Nanobody design against a bacterial (S)-ureidoglycine aminohydrolase cupin domain

This site mixes a proline-rich loop, short of backbone hydrogen-bond donors, with nonpolar strand residues and charged side chains. A binder has to cover the greasy surface without leaving buried charges unpaired. Every structure and binding outcome here is computed, and none comes from an assay.

The target, a cupin domain-containing protein annotated as (S)-ureidoglycine aminohydrolase: MPNDNAARVLHVSVVDAPLEPAPIPAQDIVSGAPEAFVTLLWRNEEGTLFNGVWHCTPGTFYLDHPDETVAFIEGRATVTPEGGEPVELTAGDAGFFPNGTRVLWEVHETVRKAFHNHDPNGRLLAGG

The starting nanobody (VHH): EVQLVESGGGLVQAGGSLRLSCVASGIDISNDLLAWYRQPPGNERDWVATIGDSGTAYADSVKGRFTVSRDNAKNTLYLQMNSLEPEDTATYYCWDLWHQIWGQGTLVTVSS

The two are predicted to dock like this:
């Protein structure tokens, strides 16, 4: 019986994909008025692997990360894991956030990134 | 079968209230990023409200009048619409970002 997903490559334009609001909880915003947006390209059946595009305007806020591999397409941010060293990410950079990491994000220039996440608990991506 | 089914639409006078429901079957929508959109007659589908794991967001045109909520035990998303205006007339759709599915819509008509 044919499978609707058989032999098909899923794709999305990282630079142009329409994205949907993904509000950052007010208690996690440190400063500014960051507005985050997201879409998913794909997820596995269990919801433990998922990927897509994230976009966020300038501001400072906390996010809790699953394992996340990311490529920055646009923008500039400084990310500081709790207890760790700050790292600056800009267009053309790749990064990896280990699962269970609370990270301070300082978005300096509007970020657009492609991400691939592994979360054993299947958490919904809110804010990226 | 996986689906989202909206209900609760209807005809209401300006100033009135309605509560829309979106019931999911075949999937668990707990903790998903969920949204309401609306499509006014002859227009494109517009974002109305979003509820994530711990936050909500609203379009400027509905702030203070609409409240999005959910009941994970009933696998249901809600939109409470108060102080309705004729400009709120539209087919209202629910959207689950995580599962990438739309409901079929429920019509809300607000008369003067």
């Amino acid at each position: 019986m044919p499978n609707d997903n058989a032999a098909r490559v899923l794709h999305v334009s990282v630079v142009d994909a329409p994205l949907e609001p993904a509000p950052i909880p007010a208690q996690d915003i440190v400063s500014g008025a960051p507005e985050a947006f997201v879409t998913l390209l794909w997820r596995n059946e269990e919801g433990t692997l998922f990927n897509g595009v994230w976009h966020c305007t300038p501001g400072t806020f906390y996010l809790d990360h699953p394992d996340e591999t990311v490529a920055f397409i646009e923008g500039r941010a400084t990310v500081t894991p709790e207890g760790g060293e700050p790292v600056e990410l800009t267009a053309g950079d790749a990064g990896f956030f280990p699962n269970g990491t609370r990270v301070l994000w300082e978005v300096h220039e509007t970020v657009r990134k492609a991400f691939h996440n592994h979360d054993p608990n299947g958490r919904l991506l809110a804010g990226g | 079968e996986v689906q989202l089914v909206e209900s609760g639409g209807g005809l209401v006078q300006a100033g009135g209230s309605l509560r829309l429901s979106c019931v999911a079957s075949g999937i668990d929508i707990s903790n998903d990023l969920l949204a309401w959109y609306r499509q006014p007659p002859g227009n494109e589908r517009d974002w109305v409200a979003t509820i994530g794991d711990s936050g909500t967001a609203y379009a400027d045109s509905v702030k203070g009048r609409f409240t999005v909520s959910r009941d994970n035990a009933k696998n249901t998303l809600y939109l409470q619409m108060n102080s309705l205006e004729p400009e709120d007339t539209a087919t209202y759709y629910c959207w689950d970002l995580w599962h990438q599915i739309w409901g079929q819509g429920t019509l809300v008509t607000v008369s003067s």

Numbering is sequential along each chain, not an antibody scheme. All changes are in the binder, and each variant is built on and compared with the working design, the best so far.

1. In CDR3, tryptophan 98 to arginine comes with histidine 99 to tyrosine. Trp98 packs against target Leu40, Arg43, Gly47 and Phe50, while His99 hydrogen-bonds to Arg43. The predicted binding call is a large loss, with no reliable pose. A positive charge beside Arg43 may be unfavorable, but either change could be responsible.

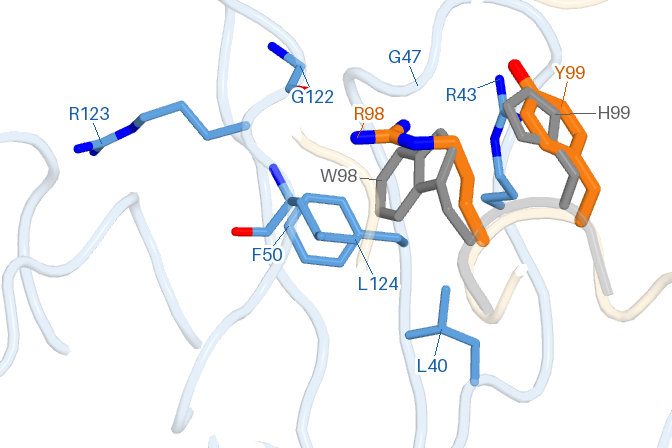
Tryptophan 98 to arginine and histidine 99 to tyrosine, overlaid on the earlier pose near target Leu40, Arg43 and Phe50 (old side chains gray, new orange, target blue). The close-ups each come from a single predicted structure, whose polar contacts are dashed; the text counts only contacts that most of the models share.

2. Serine 54 to asparagine in CDR2 accompanies tryptophan 95 to phenylalanine in CDR3. Ser54 grazes target Pro25 and Gln27; Trp95 packs on and hydrogen-bonds to target Glu20. Predicted affinity declines, and the pose is uncertain. Phenylalanine lacks the indole NH, a plausible cause that this pairing cannot isolate.

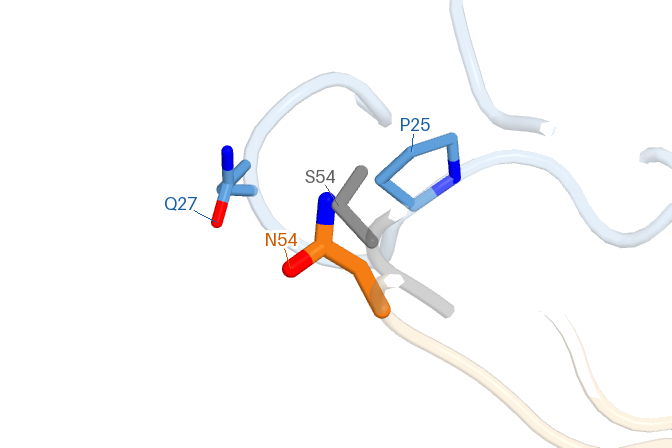
Serine 54 to asparagine beside target Pro25 and Gln27.

3. Leucine 33 to valine in CDR1 joins threonine 50 to methionine in CDR2. The old residues rest on target Ala22 and Pro23, respectively. The pair makes the modelled binder less sticky, with no settled placement. Valine may fall short of the loop, or methionine may crowd it.

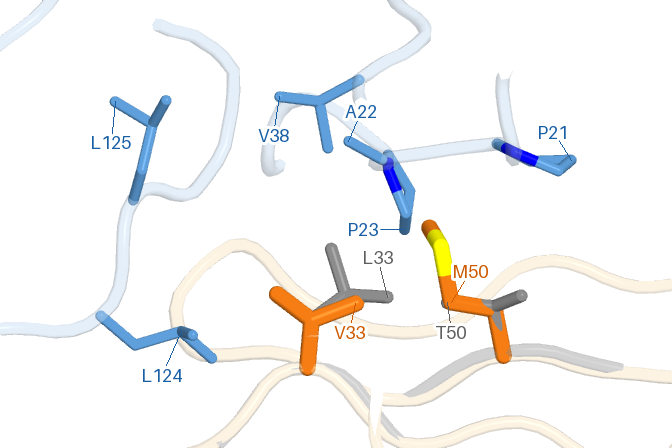
Leucine 33 to valine and threonine 50 to methionine, overlaid on the earlier pose near target Ala22 and Pro23.

4. Glutamine 100 to asparagine shortens a CDR3 side chain that only brushes target Thr39 and Leu40. The variant sharply reduces predicted binding and yields no dependable pose. Such light contact does not explain so large an effect.

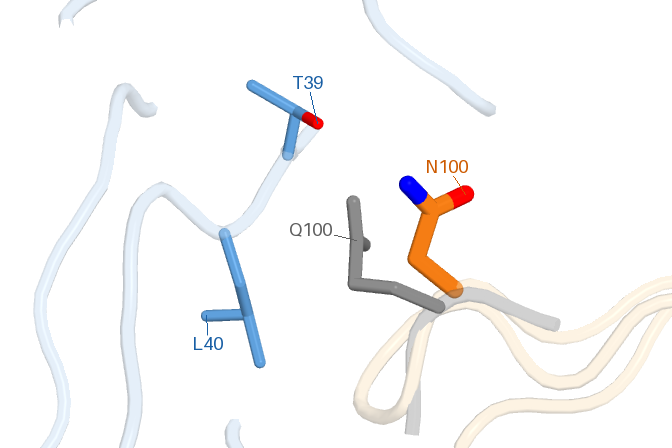
Glutamine 100 to asparagine, overlaid on the earlier pose by target Thr39 and Leu40.

5. Leucine 97 to tyrosine alters a CDR3 residue lying lightly against target Glu20, Val38 and Leu40. The computed call is a loss, and the complex is poorly defined. The space may suit a compact aliphatic group better than a ring.

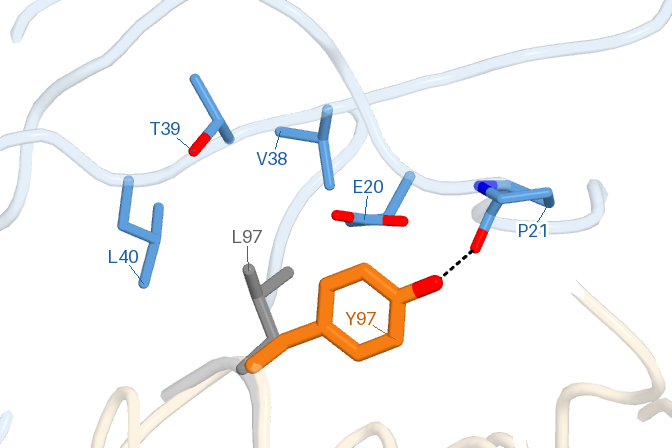
Leucine 97 to tyrosine near target Glu20, Val38 and Leu40.

6. Serine 54 to threonine is paired with glutamine 100 to leucine. Ser54 skims target Pro25 and Gln27, and Gln100 skims target Thr39 and Leu40. Expected affinity falls, without a trustworthy pose. Added nonpolar bulk brings no apparent benefit, though the two effects cannot be separated.

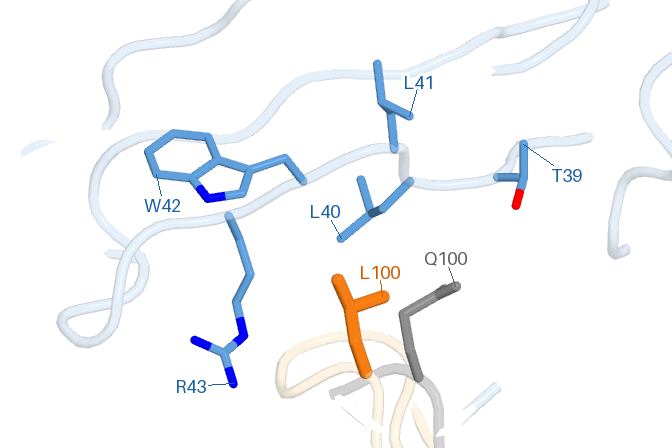
Glutamine 100 to leucine along target Thr39 through Arg43.

7. Glutamine 100 to aspartate puts a negative charge where the amide grazes target Thr39 and Leu40. The binder is predicted to be less sticky, and its placement is unresolved. Together with the other replacements here, this hints that glutamine helps shape CDR3, though the contacts cannot confirm it.

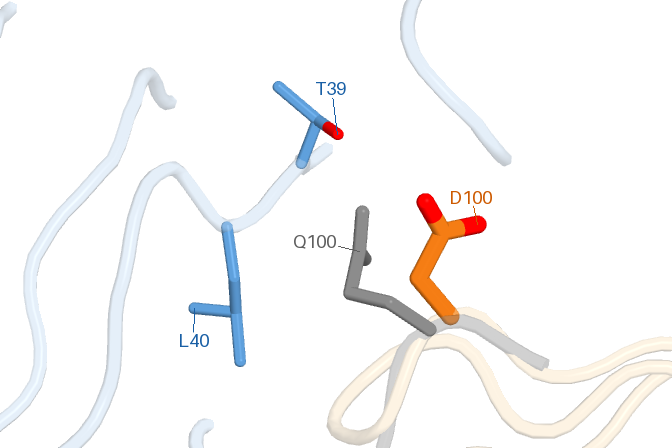
Glutamine 100 to aspartate, overlaid on the earlier pose by target Thr39 and Leu40.

8. Tryptophan 98 to glutamine exchanges the ring on target Leu40, Arg43, Gly47 and Phe50 for an amide. This greatly reduces modelled binding, and no convincing pose emerges. The patch probably needs a broad nonpolar face, which neither glutamine nor arginine supplies.

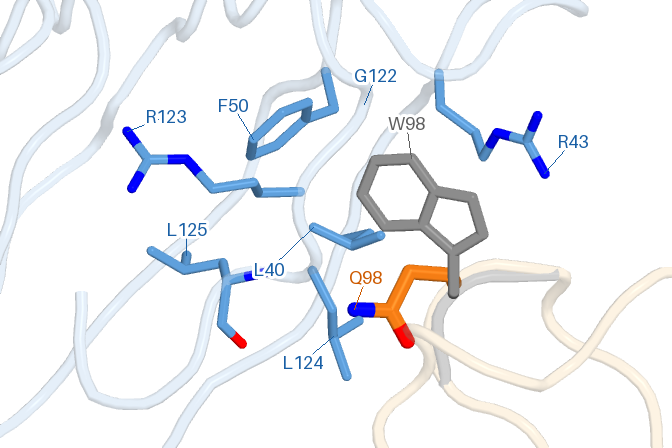
Tryptophan 98 to glutamine, overlaid on the earlier pose near target Leu40, Arg43 and Phe50.

9. Glycine 52 to tyrosine and serine 54 to arginine both enlarge CDR2. Gly52 has no consistent target contact, and Ser54 just reaches target Pro25 and Gln27. The predicted call is a gain, and this becomes the working design. Tyr52 packs against target Ala22 and Pro23, while Arg54 remains peripheral. Filling the space at 52 is a likely reason, but neither change is tested alone.

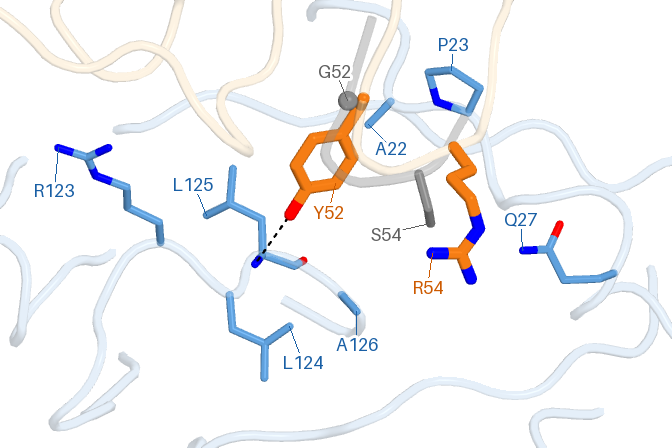
Glycine 52 to tyrosine and serine 54 to arginine near target Ala22, Pro23 and Gln27.

10. Leucine 97 to glycine removes a side chain now in faint contact with target Glu20 and Val38. Computed affinity declines steeply, leaving no reliable pose. Glycine may open a cavity and loosen CDR3; with the tyrosine result, this suggests a preference for intermediate size.

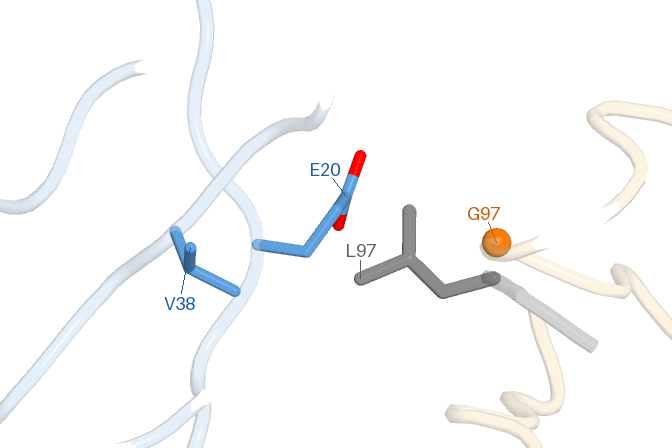
Leucine 97 to glycine beside target Glu20 and Val38.

11. Tyrosine 52 to isoleucine replaces the ring on target Ala22 and Pro23 with a branched chain. The modelled binder becomes stickier, and the change is carried forward. Ile52 packs on Pro23, while target Glu20 regains its hydrogen bond from binder Trp95 and picks up packing from binder Leu97. The smaller residue may let CDR3 seat more closely.

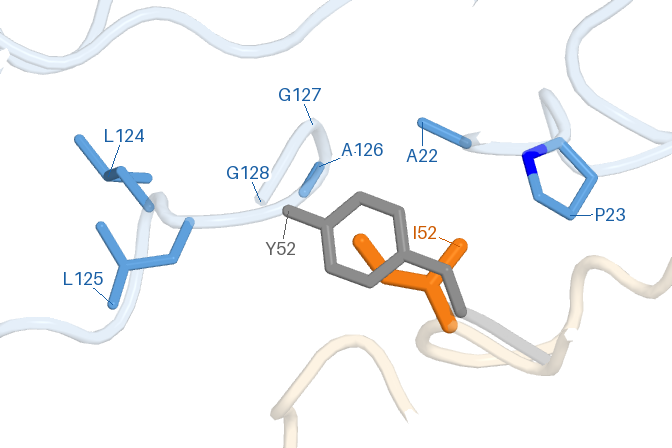
Tyrosine 52 to isoleucine near target Ala22, Pro23 and Leu125.

12. Isoleucine 52 to proline changes the residue resting on target Pro23. The variant cuts predicted binding severely, and the pose is uncertain. Proline is nonpolar too, but it restricts the backbone and lacks an amide NH, so it may distort CDR2.

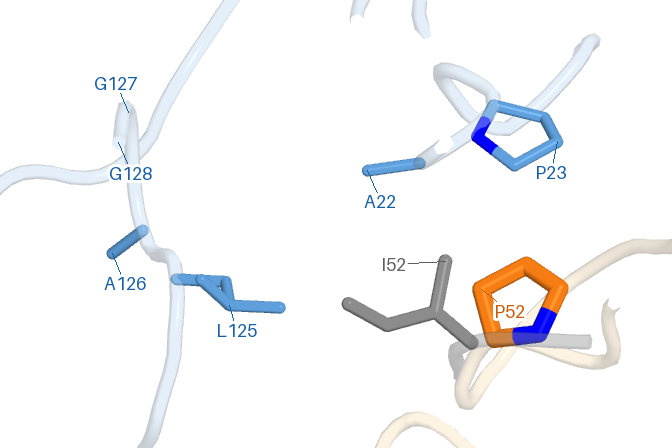
Isoleucine 52 to proline near target Ala22, Pro23 and Leu125.

13. Leucine 33 to glutamine comes with leucine 97 to alanine. The leucines pack against target Ala22 and Glu20, respectively. The computed call is a large loss, with no dependable placement. Both changes strip away nonpolar surface, and either could account for it.

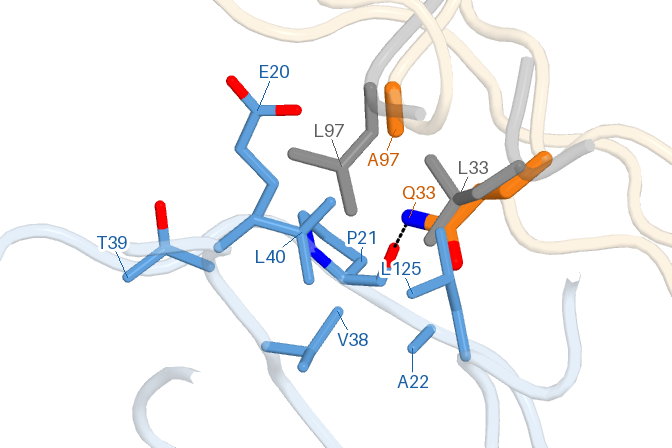
Leucine 33 to glutamine and leucine 97 to alanine near target Glu20, Ala22 and Leu40.

14. Threonine 50 to tyrosine accompanies arginine 54 to serine, a reversion. Thr50 sits on target Pro23, and Arg54 now lies against target Gln27. Expected affinity drops far below the working design, and the complex is ill defined. Crowding at Pro23 and lost contact with Gln27 are both possible causes.

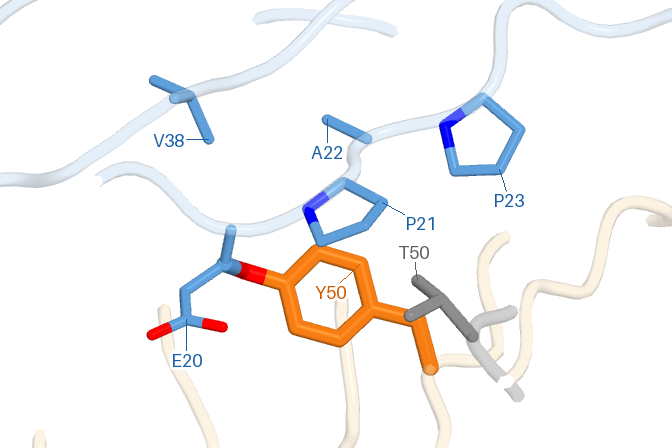
Threonine 50 to tyrosine near target Pro21, Ala22 and Pro23.

15. Threonine 50 to isoleucine keeps the branching next to target Pro23 but swaps the hydroxyl for an ethyl group. The binder is predicted to be much less sticky and finds no settled pose. Every replacement tried here is larger than threonine, so space may be tight, although the hydroxyl could also matter.

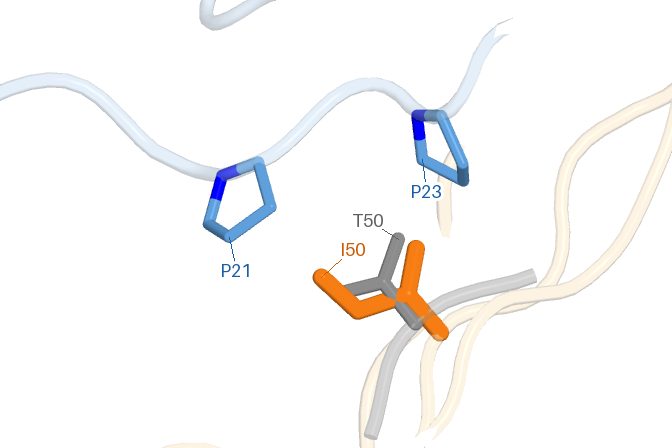
Threonine 50 to isoleucine beside target Pro21 and Pro23.

16. Arginine 54 to tryptophan replaces the charged chain lying on target Gln27. The change reduces modelled binding. Trp54 hydrogen-bonds to the backbone of target Pro23 and packs on Pro25 and Ala126, and binder Trp98 reaches target Gly122. However, binder Ala57 loses Pro23, so the ring may displace CDR2 at a cost its new contacts do not repay.

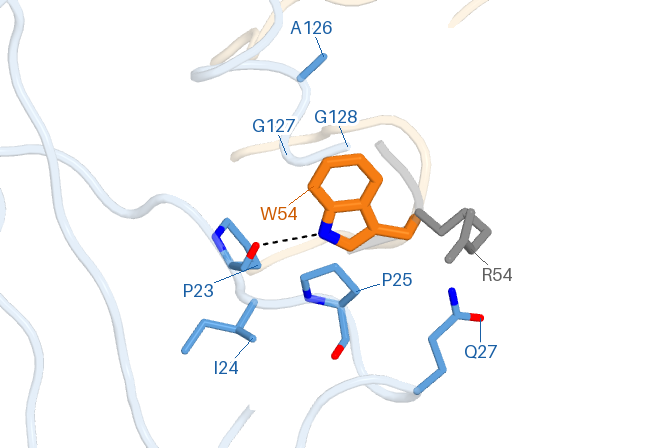
Arginine 54 to tryptophan near target Pro23, Pro25, Gln27 and Ala126.

17. Tryptophan 98 to phenylalanine shrinks a residue that covers target Leu40, Arg43, Gly47, Phe50 and Leu125 and hydrogen-bonds to Arg43 through its backbone. The predicted call is a gain, and the working design takes the change. Phe98 gives up that bond and Leu125, keeps the other packing, and adds target Gly122 and Leu124. Binder Asn31 now packs on target Arg123 and forms a backbone-to-backbone hydrogen bond with Leu124, which binder Ile52 also reaches. The smaller ring probably preserves aromatic cover while letting this target loop approach.

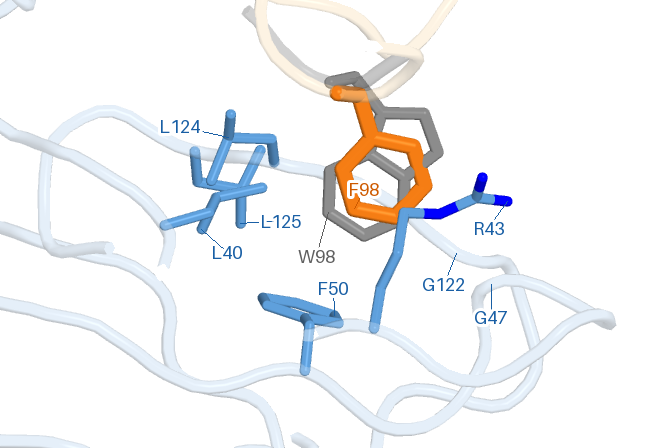
Tryptophan 98 to phenylalanine among target Leu40, Arg43, Phe50 and Leu124.

18. Glycine 55 to alanine adds a methyl where CDR2 brushes target Pro23, Ile24 and Pro25. Computed affinity is essentially unchanged, and the working design keeps glycine. Ala55 packs against both prolines, but binder Asn31 loses target Arg123 and Leu124, and binder Ile52 loses target Ala22. The effects seem to cancel.

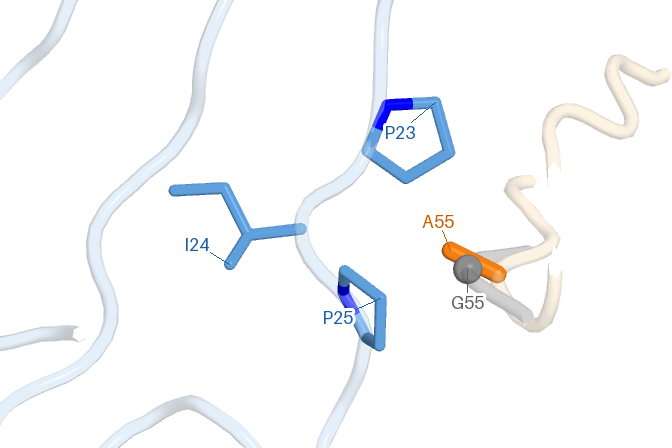
Glycine 55 to alanine beside target Pro23, Ile24 and Pro25.

19. Aspartate 53 to arginine reverses a CDR2 charge in slight contact with target Pro25. The modelled binder becomes far less sticky. Arg53 only grazes target Leu124. Binder Leu33, Ile52 and Trp95 gain packing on target Leu125, Pro25 and Glu20, respectively, but Asn31 loses target Arg123 and Leu124, and Ile52 loses Ala22. Variant 18 suffers the same losses without a predicted penalty, so charge or loop shape may be the cause.

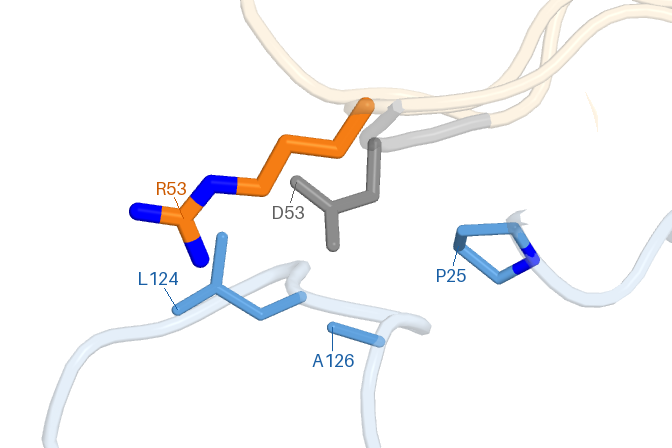
Aspartate 53 to arginine near target Pro25, Leu124 and Ala126.

The best design overall is variant 17, which carries glycine 52 to isoleucine, serine 54 to arginine and tryptophan 98 to phenylalanine. It is predicted to bind far better than the start, with a confidently modelled interface.

Its sequence: EVQLVESGGGLVQAGGSLRLSCVASGIDISNDLLAWYRQPPGNERDWVATIIDRGTAYADSVKGRFTVSRDNAKNTLYLQMNSLEPEDTATYYCWDLFHQIWGQGTLVTVSS

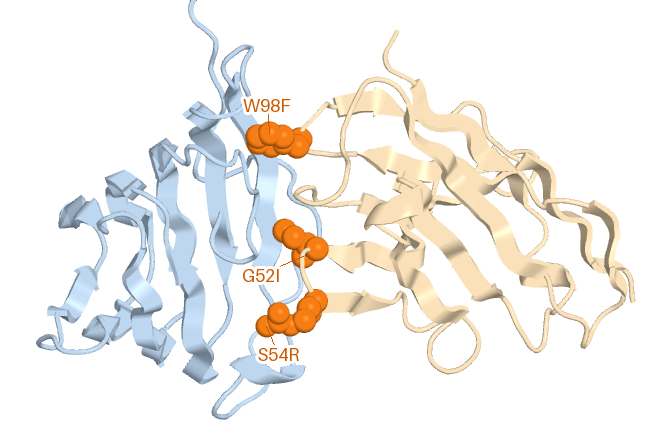
The final complex, with the target pale blue, the binder pale orange and side chains differing from the start as orange spheres.

The predictions favor close, moderately sized nonpolar cover. On the target's Pro21–Pro25 loop, that means Leu33, Trp47, a small Thr50, a branched Ile52 and Ala57, with Arg54 resting on Pro25 at the edge. Target Glu20 takes a hydrogen bond from Trp95 and packing from a mid-sized Leu97. The target patch around Leu40, Arg43 and Phe50 wants an aromatic at 98, preferably phenylalanine. The target loop from Asn121 to Leu125 takes hydrogen bonds from Asn31, while its Leu124 packs against Ile52, Leu97 and Phe98.

The predictions disfavor polar side chains at 98, extra bulk at 50, glycine or tyrosine at 97, proline at 52, arginine at 53 and tryptophan at 54. They also favor keeping Gln100, despite its slight contact with the target.